Scientist: The target is the endoribonuclease YbeY from Robiginitomaculaceae, possibly just one domain of it, and its sequence is: MSLPFDIDIALQSDTWSNHEAVIYKSVSAILEVLESPRLGELSIALSDDAQIRCLNREYRGKDKPTNVLSFPVPPPAPLLGDIVLAYETVESEAKEKNISFDNHLSHLIIHGFLHLQGYDHINEEDASIMEALEIQALTLLNIDNPYLY
The binder is a minibinder of 80 residues, and its starting sequence is: QRFNAVLYRLFRHISAAKQMLRKFQELKEEGEEEEISEEDIEGAFRFLEDIEKAIRRRPEFSDLLKIVDKIEEELEKVAQ

This is the structural model for those sequences.
Amino acid sequence: MSLPFDIDIALQSDTWSNHEAVIYKSVSAILEVLESPRLGELSIALSDDAQIRCLNREYRGKDKPTNVLSFPVPPPAPLLGDIVLAYETVESEAKEKNISFDNHLSHLIIHGFLHLQGYDHINEEDASIMEALEIQALTLLNIDNPYLY
Amino acid sequence: QRFNAVLYRLFRHISAAKQMLRKFQELKEEGEEEEISEEDIEGAFRFLEDIEKAIRRRPEFSDLLKIVDKIEEELEKVAQ
């Protein structure tokens, strides 16, 4: 692996298997798209609905699972932040969208990484910028634009 | 045996806050305060506030507040 920074992957649920290659390719793709990305340590937790629900409740006040949570750490910390993924929600969303698990995972990794870089989708302009970057990175992975459905 | 995702994140985020503070202190001590933007300082305070809110939702984590309060106290000195 030849990324310019470290990825710490924590396996927090036994349902995950052999997803490291997808994670690395997804991060590599978005780094290629970004002009001047902040570099540092990236933490990715491969988790489940039960654990992400606890995080969502305790950090966001929302007592429900979600597909991904991002916890940015501001500069100048060496840690960029954390991305936490819930296997069951990722799986059910991929089935609902009729796309592969790995392709959906790539999108969520890219989405979460952009949040760690300071991008958001609070308004339409910011959302358009973030979505365009996501689409560009997914194109490098031969993944169709997820926003056309 | 269940993994405590909240406690794990709290420890990681507290550690990150300590590293952040140490970097600000180093820049100030080295006479490079212009490298510390007002936005960075405000972001650091918001980060500490988020950590504190997560701790306060669970009384079993209340001992961690002492650590967070100390980090905040030191950050206030940097922000002067």
Where on the target does this binder sit?

Colleague: It sits on a patch made of three parts. One is a proline-rich loop running from the target's Val73 to Leu79. The second is a helix that includes Gln51, Cys54, Leu55, Glu58 and Tyr59. The third is a set of strand residues, among them Ser43, Phe71 and the acidic Asp82. The binder's helix 1 supplies most of the contacts: Ala5 and Val6 lie against the target's helix, Arg9 and Arg12 are near Asp82, and Met20, Lys23 and Phe24 meet the prolines. From helix 2, Phe47 reaches Val73 and Pro74, while Ala54 and Arg57 meet the end of the target's helix.

Scientist: How far can we trust what we say about it?

Colleague: The structures are models, and each effect on binding comes from computational scoring of the interface, not from an experiment. Whether any of these designs really binds is unknown.

Scientist: Start with Lys23 on helix 1, which rests on the target's Pro76. Comment on whether K23R favours or disfavours binding to the target.

Colleague: It does neither; predicted binding is about the same, so the working design keeps Lys23. Arg23 rests on Pro76 just as Lys23 does. Elsewhere, the binder's Arg58 loses its salt bridge with the target's Glu58. The likely reason for the small effect is that one long, positively charged side chain replaces another.

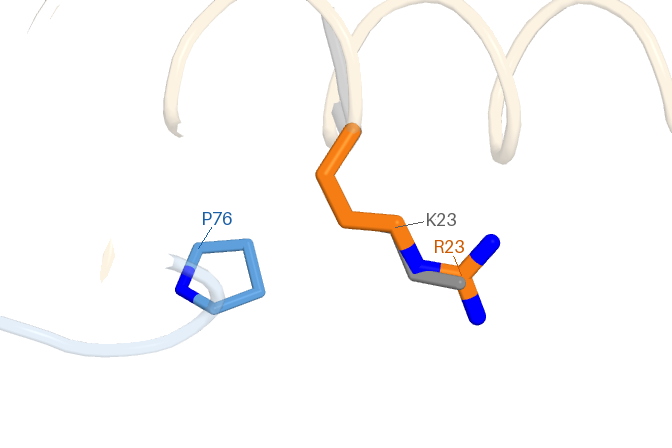
K23R in close-up, with the old side chain in gray, the new one in orange and the target's Pro76 in blue. Only one of the repeated predictions is pictured each time, with dashes for its possible hydrogen bonds; the discussion ignores those that don't recur across predictions.

Scientist: Ala44 is on helix 2 and has no steady contact with the target. How does A44L alter the way the binder recognises the target?

Colleague: Recognition is predicted to worsen, and Ala44 stays. The model doesn't place Leu44 reliably, so there is no new contact to read. With nothing steady there before either, the contacts don't explain the loss.

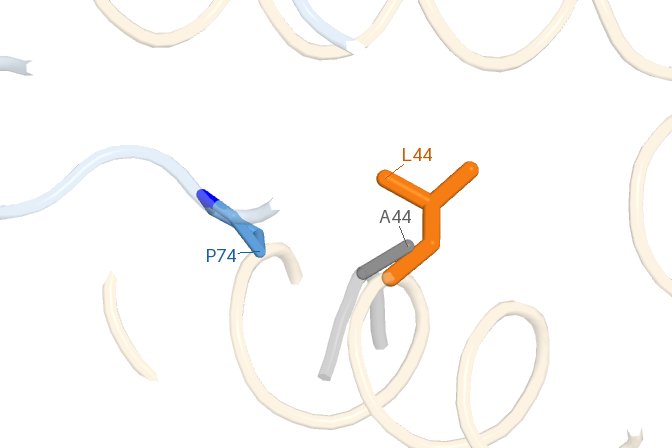
Close-up of the A44L mutation, with the target's Pro74 drawn.

Scientist: Next is Arg12 on helix 1, which forms salt bridges with the target's Asp8 and Asp82. Statement: R12S would impair recognition of the target. True?

Colleague: True, recognition is predicted to be impaired, so Arg12 stays in the working design. The position of Ser12 is too uncertain to assign it contacts. Serine is short and uncharged, so it can't form either salt bridge, and that probably accounts for the drop.

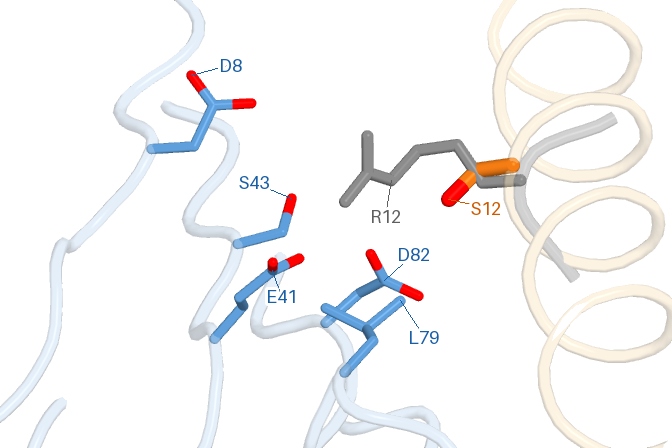
Close-up of R12S, with the target's Asp8, Asp82 and neighbouring residues drawn.

Scientist: Same position, different side chain. Would one anticipate the R12A variant to bind the target less well than the working design?

Colleague: Yes, much weaker binding is anticipated from the model, and Arg12 is kept again. Ala12 can't be placed with confidence. Like serine, alanine has no charge to offer the two aspartates, and it lacks serine's polar group as well, which may be why the predicted loss is large.

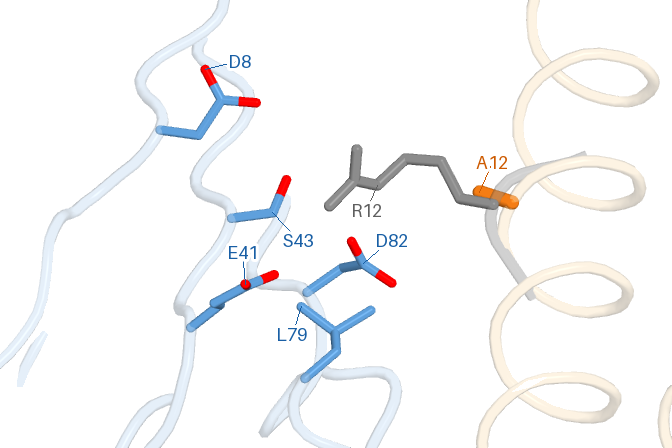
Close-up of R12A, with the target's Asp8, Asp82 and neighbouring residues drawn.

Scientist: Val6 on helix 1 lies against the target's Cys54 and Glu58. Should I prioritize V6A when choosing which binders to make?

Colleague: No particular reason to; predicted binding is about the same, and the working design keeps Val6. The smaller Ala6 makes only faint contact with the target's Leu55, and the whole binder shifts in the model. Ala5 trades its packing on Leu55 for a backbone hydrogen bond to Gln51, and the binder's Tyr8 picks up the target's Asp8 and Ala10. Arg12 loses its salt bridge with Asp82, and His13 loses Phe71. Perhaps the gains and losses roughly cancel.

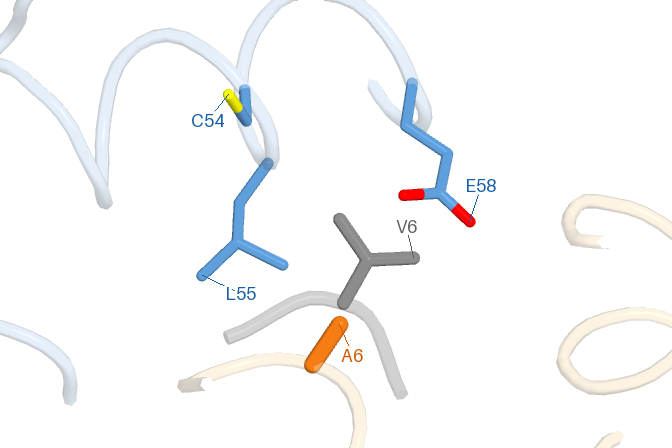
Close-up of V6A, with the target's Cys54, Leu55 and Glu58 drawn.

Scientist: Met20, also on helix 1, packs against the target's Pro74, Pro76 and Ala77. Is binding better after M20I, or not?

Colleague: Better, yes, and by a large margin in the prediction. The working design now carries Ile20. The contacts themselves don't explain it, because Ile20 touches the same three residues. Both side chains are hydrophobic, but isoleucine is branched and less flexible than methionine, which may suit this surface.

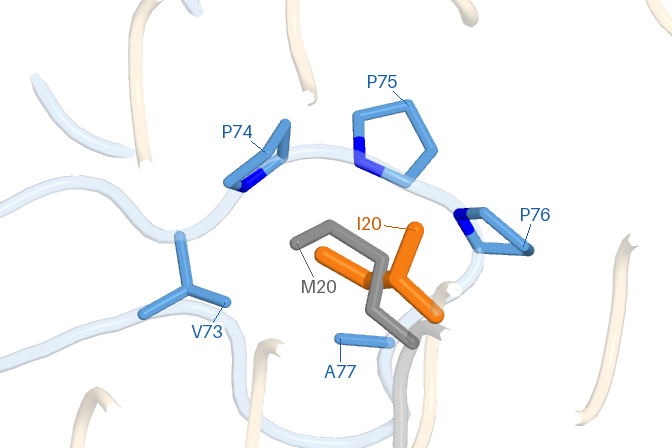
Close-up of M20I, with the target's loop from Val73 to Ala77 drawn.

Scientist: Now Arg58, in a loop of the binder. It has a salt bridge with the target's Glu58 but is also close to the target's Arg57. Comment on whether R58I favours or disfavours binding.

Colleague: It does neither; the mutant is predicted to bind about as well, and Arg58 stays. Ile58 still packs on Glu58 but can't form the salt bridge. It also removes a positive charge from beside the target's Arg57, so a lost attraction and a relieved repulsion may balance.

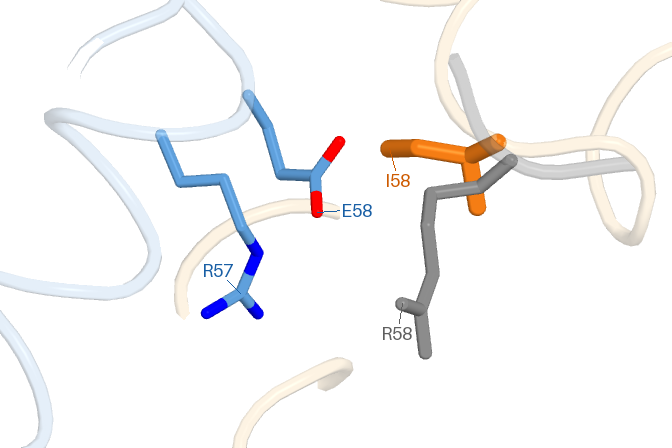
Close-up of R58I, with the target's Arg57 and Glu58 drawn.

Scientist: Gly43 on helix 2 has only a slight contact with the target's Pro74. How does G43W alter the way the binder recognises the target?

Colleague: Recognition worsens, according to the prediction, and Gly43 remains. That is despite more contact: Trp43 packs on both Pro74 and Pro75. Tryptophan often goes well with proline, so the contacts don't explain the result. A side chain this large may simply cost more here than it earns.

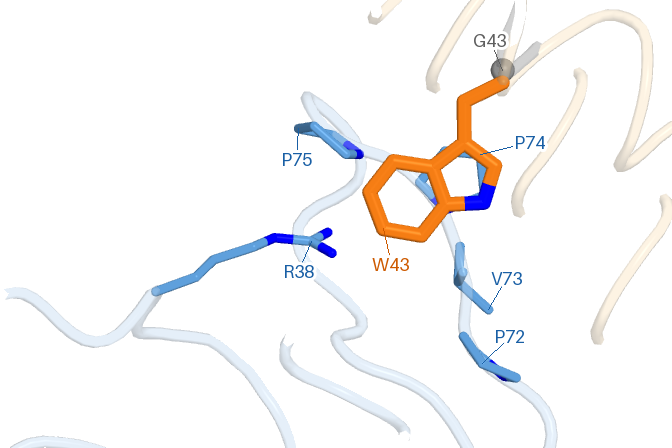
Close-up of G43W, with the target's Pro74, Pro75 and nearby residues drawn.

Scientist: Ala16 is in the middle of helix 1, against the target's Val73. Statement: A16M would impair recognition of the target. True?

Colleague: True, recognition is predicted to be impaired, so Ala16 is retained. Met16 keeps Val73 and adds Pro78 and Leu79. Other contacts rearrange: the binder's Leu10 gains Tyr59, and its Arg57 swaps a hydrogen bond to the backbone of Glu58 for one to the backbone of Tyr59 and also reaches Gly61. Meanwhile Val6 loses Cys54 and Arg9 loses Asp82. The bulkier side chain may disturb contacts that matter more than the ones it adds.

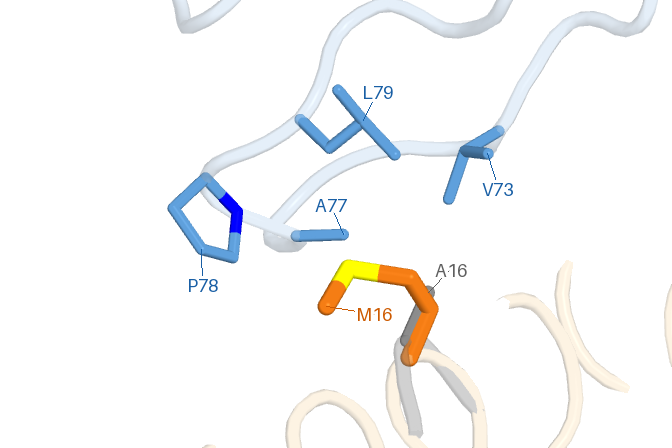
Close-up of A16M, with the target's Val73, Ala77, Pro78 and Leu79 drawn.

Scientist: Lys53 on helix 2 just reaches the target's Glu58. Would one anticipate the K53R variant to bind less well than the working design?

Colleague: No, comparable binding is anticipated from the model, and Lys53 stays. Arg53 has no steady contact with the target, so even the slight touch on Glu58 goes. Since the charge is the same and the original contact was marginal, little was probably at stake.

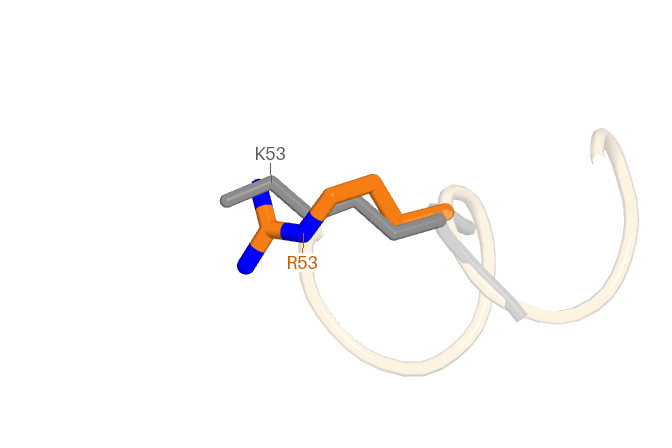
Close-up of K53R, where no target residue is near enough to be drawn.

Scientist: Ala5, near the start of helix 1, packs on the target's Leu55. Should I prioritize A5L when choosing which binders to make?

Colleague: No, deprioritize it; predicted binding falls a long way, and Ala5 is kept. Leu5 packs on Gln51 as well as Leu55. The binder's Arg2 gains a salt bridge with Asp48, and Arg9 gains Phe71. Against that, neighbouring Val6 loses both Cys54 and Glu58. The likely problem is size, with the larger side chain taking space that Val6 needs.

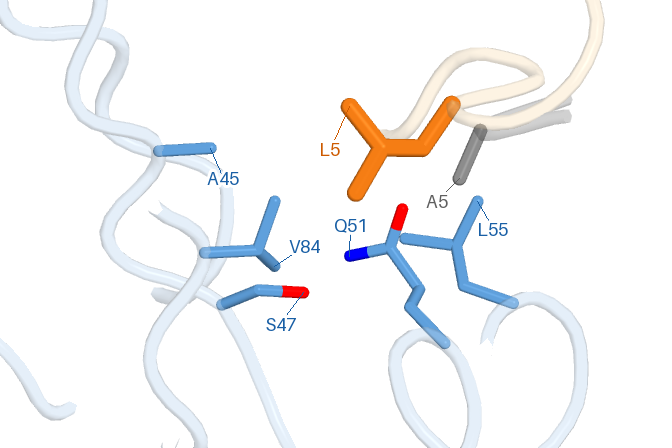
Close-up of A5L, with the target's Gln51, Leu55 and nearby strand residues drawn.

Scientist: Back to Val6, which in the working design packs on the target's Cys54, Leu55 and Glu58. Is binding better after V6I, or not?

Colleague: Not better; it's predicted to be worse, and Val6 stays. Ile6 keeps Cys54 and Glu58 but loses Leu55. Isoleucine is only slightly larger than valine, so there may be little spare room here. That would agree with V6A, where a smaller side chain was tolerated.

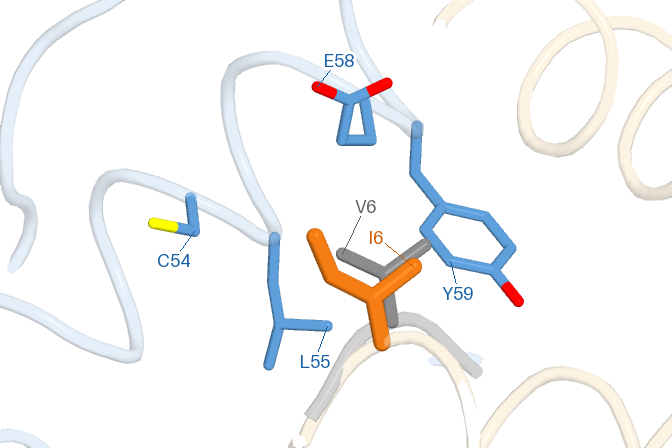
Close-up of V6I, with the target's Cys54, Leu55, Glu58 and Tyr59 drawn.

Scientist: On helix 2, Ala54 packs on the target's Tyr59. Comment on whether A54G favours or disfavours binding.

Colleague: It disfavours binding in the prediction, so Ala54 is kept. Gly54 has no steady contact with the target. Val6 also loses Cys54 and Leu55, while Arg9 gains Phe71. Glycine has no side chain to set against Tyr59, which is a plausible reason for at least part of the loss.

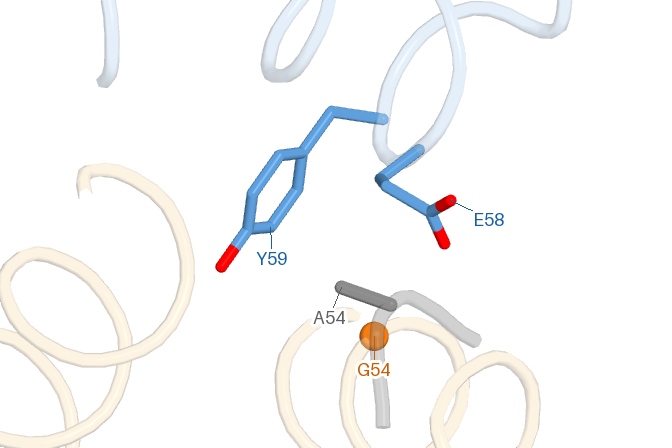
Close-up of A54G, with the target's Glu58 and Tyr59 drawn.

Scientist: Ala16 again, still facing the target's Val73. How does A16R alter the way the binder recognises the target?

Colleague: Recognition is predicted to worsen greatly, and Ala16 stays in the working design. The model gives no dependable position for Arg16, so its contacts can't be described. Arginine is both large and charged, and neither property looks suited to a spot where a small alanine meets a hydrophobic valine.

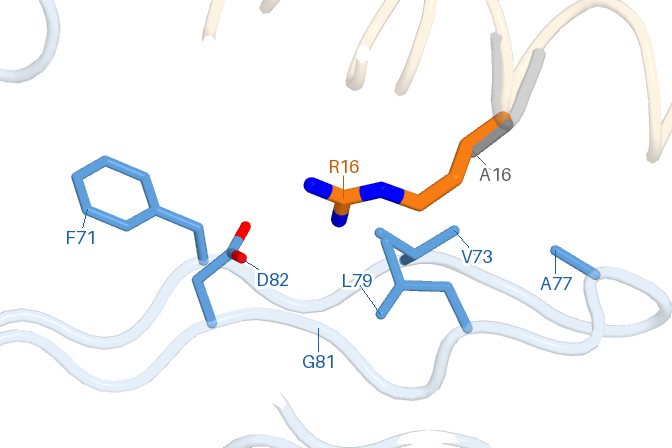
Close-up of A16R, with the variant laid onto the earlier design's pose and the target's Val73, Leu79, Asp82 and nearby residues drawn.

Scientist: At position 20, the working design has Ile20 on the target's Pro74, Pro76 and Ala77. Statement: I20V would impair recognition of the target. True?

Colleague: True, the mutant is predicted to recognise the target less well, so Ile20 remains. Val20 still packs on Pro76 and Ala77 but no longer on Pro74. Valine is the smaller of the two, so it probably fills the site less completely.

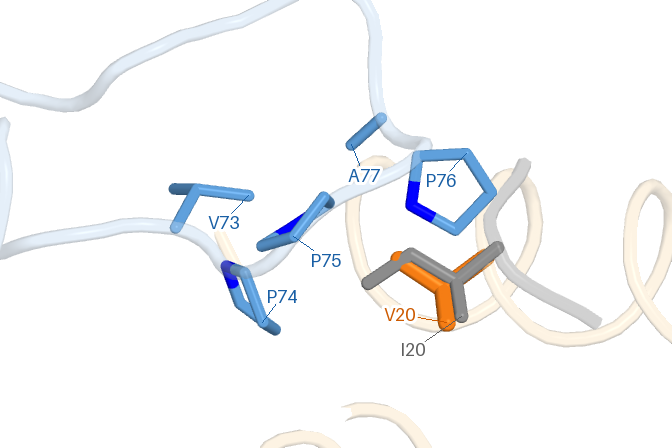
Close-up of I20V, with the target's loop from Val73 to Ala77 drawn.

Scientist: Arg12 now holds a salt bridge with the target's Asp82 alone. Would one anticipate the R12K variant to bind less well than the working design?

Colleague: No, comparable binding is anticipated from the model, and the working design keeps Arg12. Lys12 holds the salt bridge with Asp82, forms a hydrogen bond to Ser43 and packs on Leu79. Unlike serine or alanine, lysine keeps the positive charge, which seems to be what counts beside Asp82.

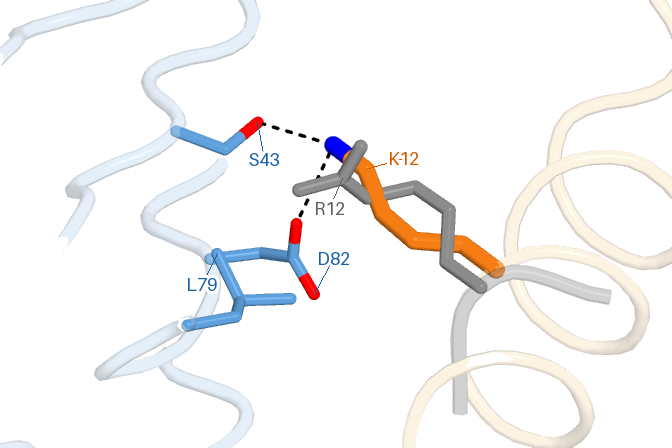
Close-up of R12K, with the target's Ser43, Leu79 and Asp82 drawn.

Scientist: Phe47 is helix 2's contact with the target's Val73 and Pro74. Should I prioritize F47T when choosing which binders to make?

Colleague: No, deprioritize it; predicted binding falls steeply, and Phe47 stays. Thr47 has no trustworthy placement in the model. Threonine is small and partly polar, so it can't replace the broad aromatic surface that phenylalanine lays on Val73 and Pro74.

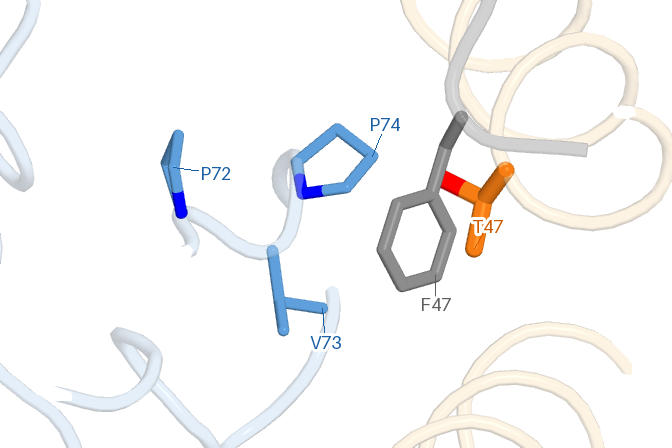
Close-up of F47T, with the target's Pro72, Val73 and Pro74 drawn.

Scientist: Arg9 on helix 1 packs on the target's Tyr59 and Asp82. Is binding better after R9E, or not?

Colleague: Not better; it's predicted to be far worse, and Arg9 is kept. Where Glu9 would settle is unclear in the model. The mutation swaps a positive charge for a negative one near the acidic Asp82, so repulsion is the likely cause.

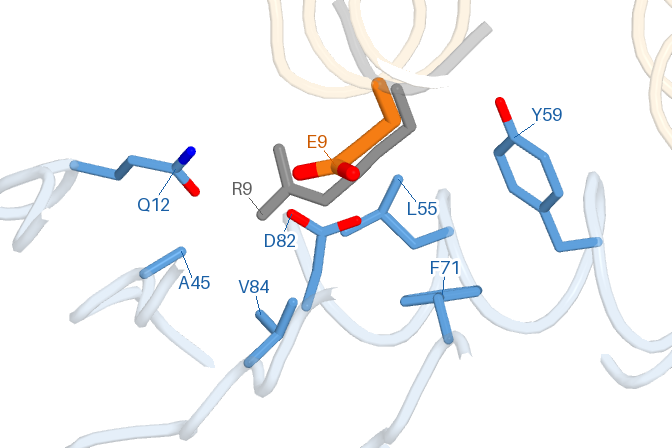
Close-up of R9E, with the target's Tyr59, Asp82 and surrounding residues drawn.

Scientist: Position 54 once more, where the working design has Ala54 on the target's Tyr59. Comment on whether A54V favours or disfavours binding.

Colleague: It favours binding, and strongly, in the prediction, so the working design takes up Val54. Val54 packs on Tyr59 as Ala54 did. Nearby, the binder's Arg57 gains a hydrogen bond to the backbone of the target's Arg57 and a salt bridge with the target's Glu58. Valine offers more hydrophobic surface than alanine, which may help against Tyr59, whereas glycine offered none.

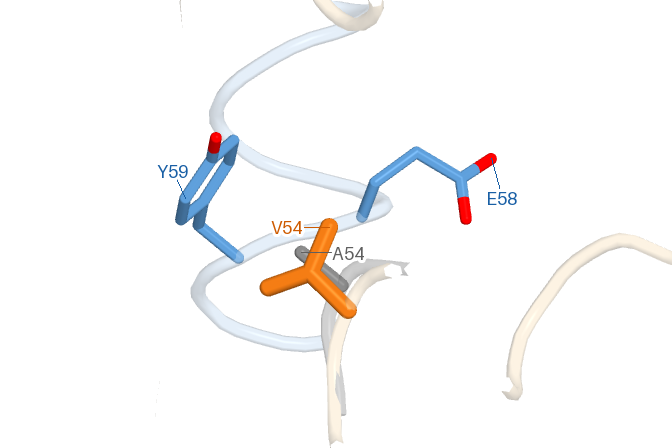
Close-up of A54V, with the target's Glu58 and Tyr59 drawn.

Scientist: So which design comes out best overall, and how does it differ from the start?

Colleague: The best is the working design as it now stands, the starting binder with M20I and A54V. It's predicted to bind far better than the start, and its modelled interface is confident. Its sequence is: QRFNAVLYRLFRHISAAKQILRKFQELKEEGEEEEISEEDIEGAFRFLEDIEKVIRRRPEFSDLLKIVDKIEEELEKVAQ

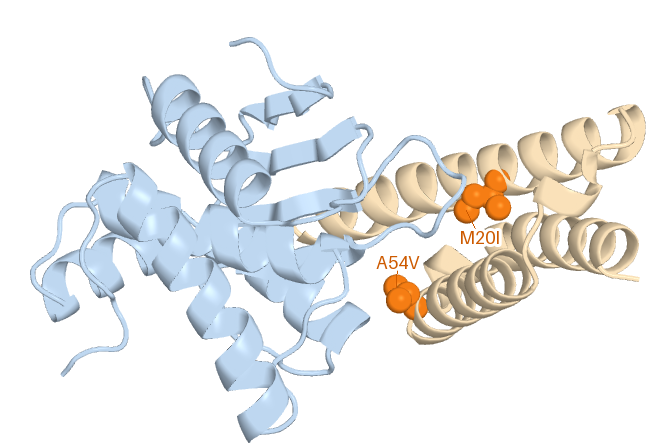
The whole final complex, with the target in pale blue, the binder in pale orange and the side chains that differ from the start as orange spheres.

Scientist: What does this target want from a binder, then?

Colleague: Along the proline-rich loop, the predictions favor hydrophobic side chains of the right size. At position 20, isoleucine is preferred to both methionine and valine. Position 47 appears to need its phenylalanine, at least compared with threonine. More contact isn't enough, though: tryptophan at position 43 reaches two prolines and is still predicted to do worse.

Scientist: And beside Asp82?

Colleague: Positive charge. At position 12, arginine and lysine are predicted to be equivalent, while serine and alanine lose out. At position 9, arginine is strongly preferred to glutamate, the only alternative tried there.

Scientist: Where does size matter most?

Colleague: Where helix 1 lies close to the target. Positions 5 and 16 favor alanine over the larger side chains tried, and arginine at 16 adds an ill-suited charge. Position 6 tolerates valine or alanine but not isoleucine. Position 54, against Tyr59, goes the other way: valine is best, then alanine, then glycine.

Scientist: Which positions leave some freedom?

Colleague: Lysine and arginine are predicted to be interchangeable at 23 and 53, and position 58 accepts isoleucine in place of arginine. His13, Gln19, Phe24 and Arg57 also touch the target in the final model, but none of them was varied, so their importance is open.

Scientist: And what should a designer avoid?

Colleague: The predictions argue against negative charge near Asp82, bulk where helix 1 sits tight, and loss of the hydrophobic contacts at 20, 47 and 54. They also warn against judging a mutation by its own contacts alone. M20I gains none and is predicted to help greatly, while A5L gains some and is predicted to do great harm.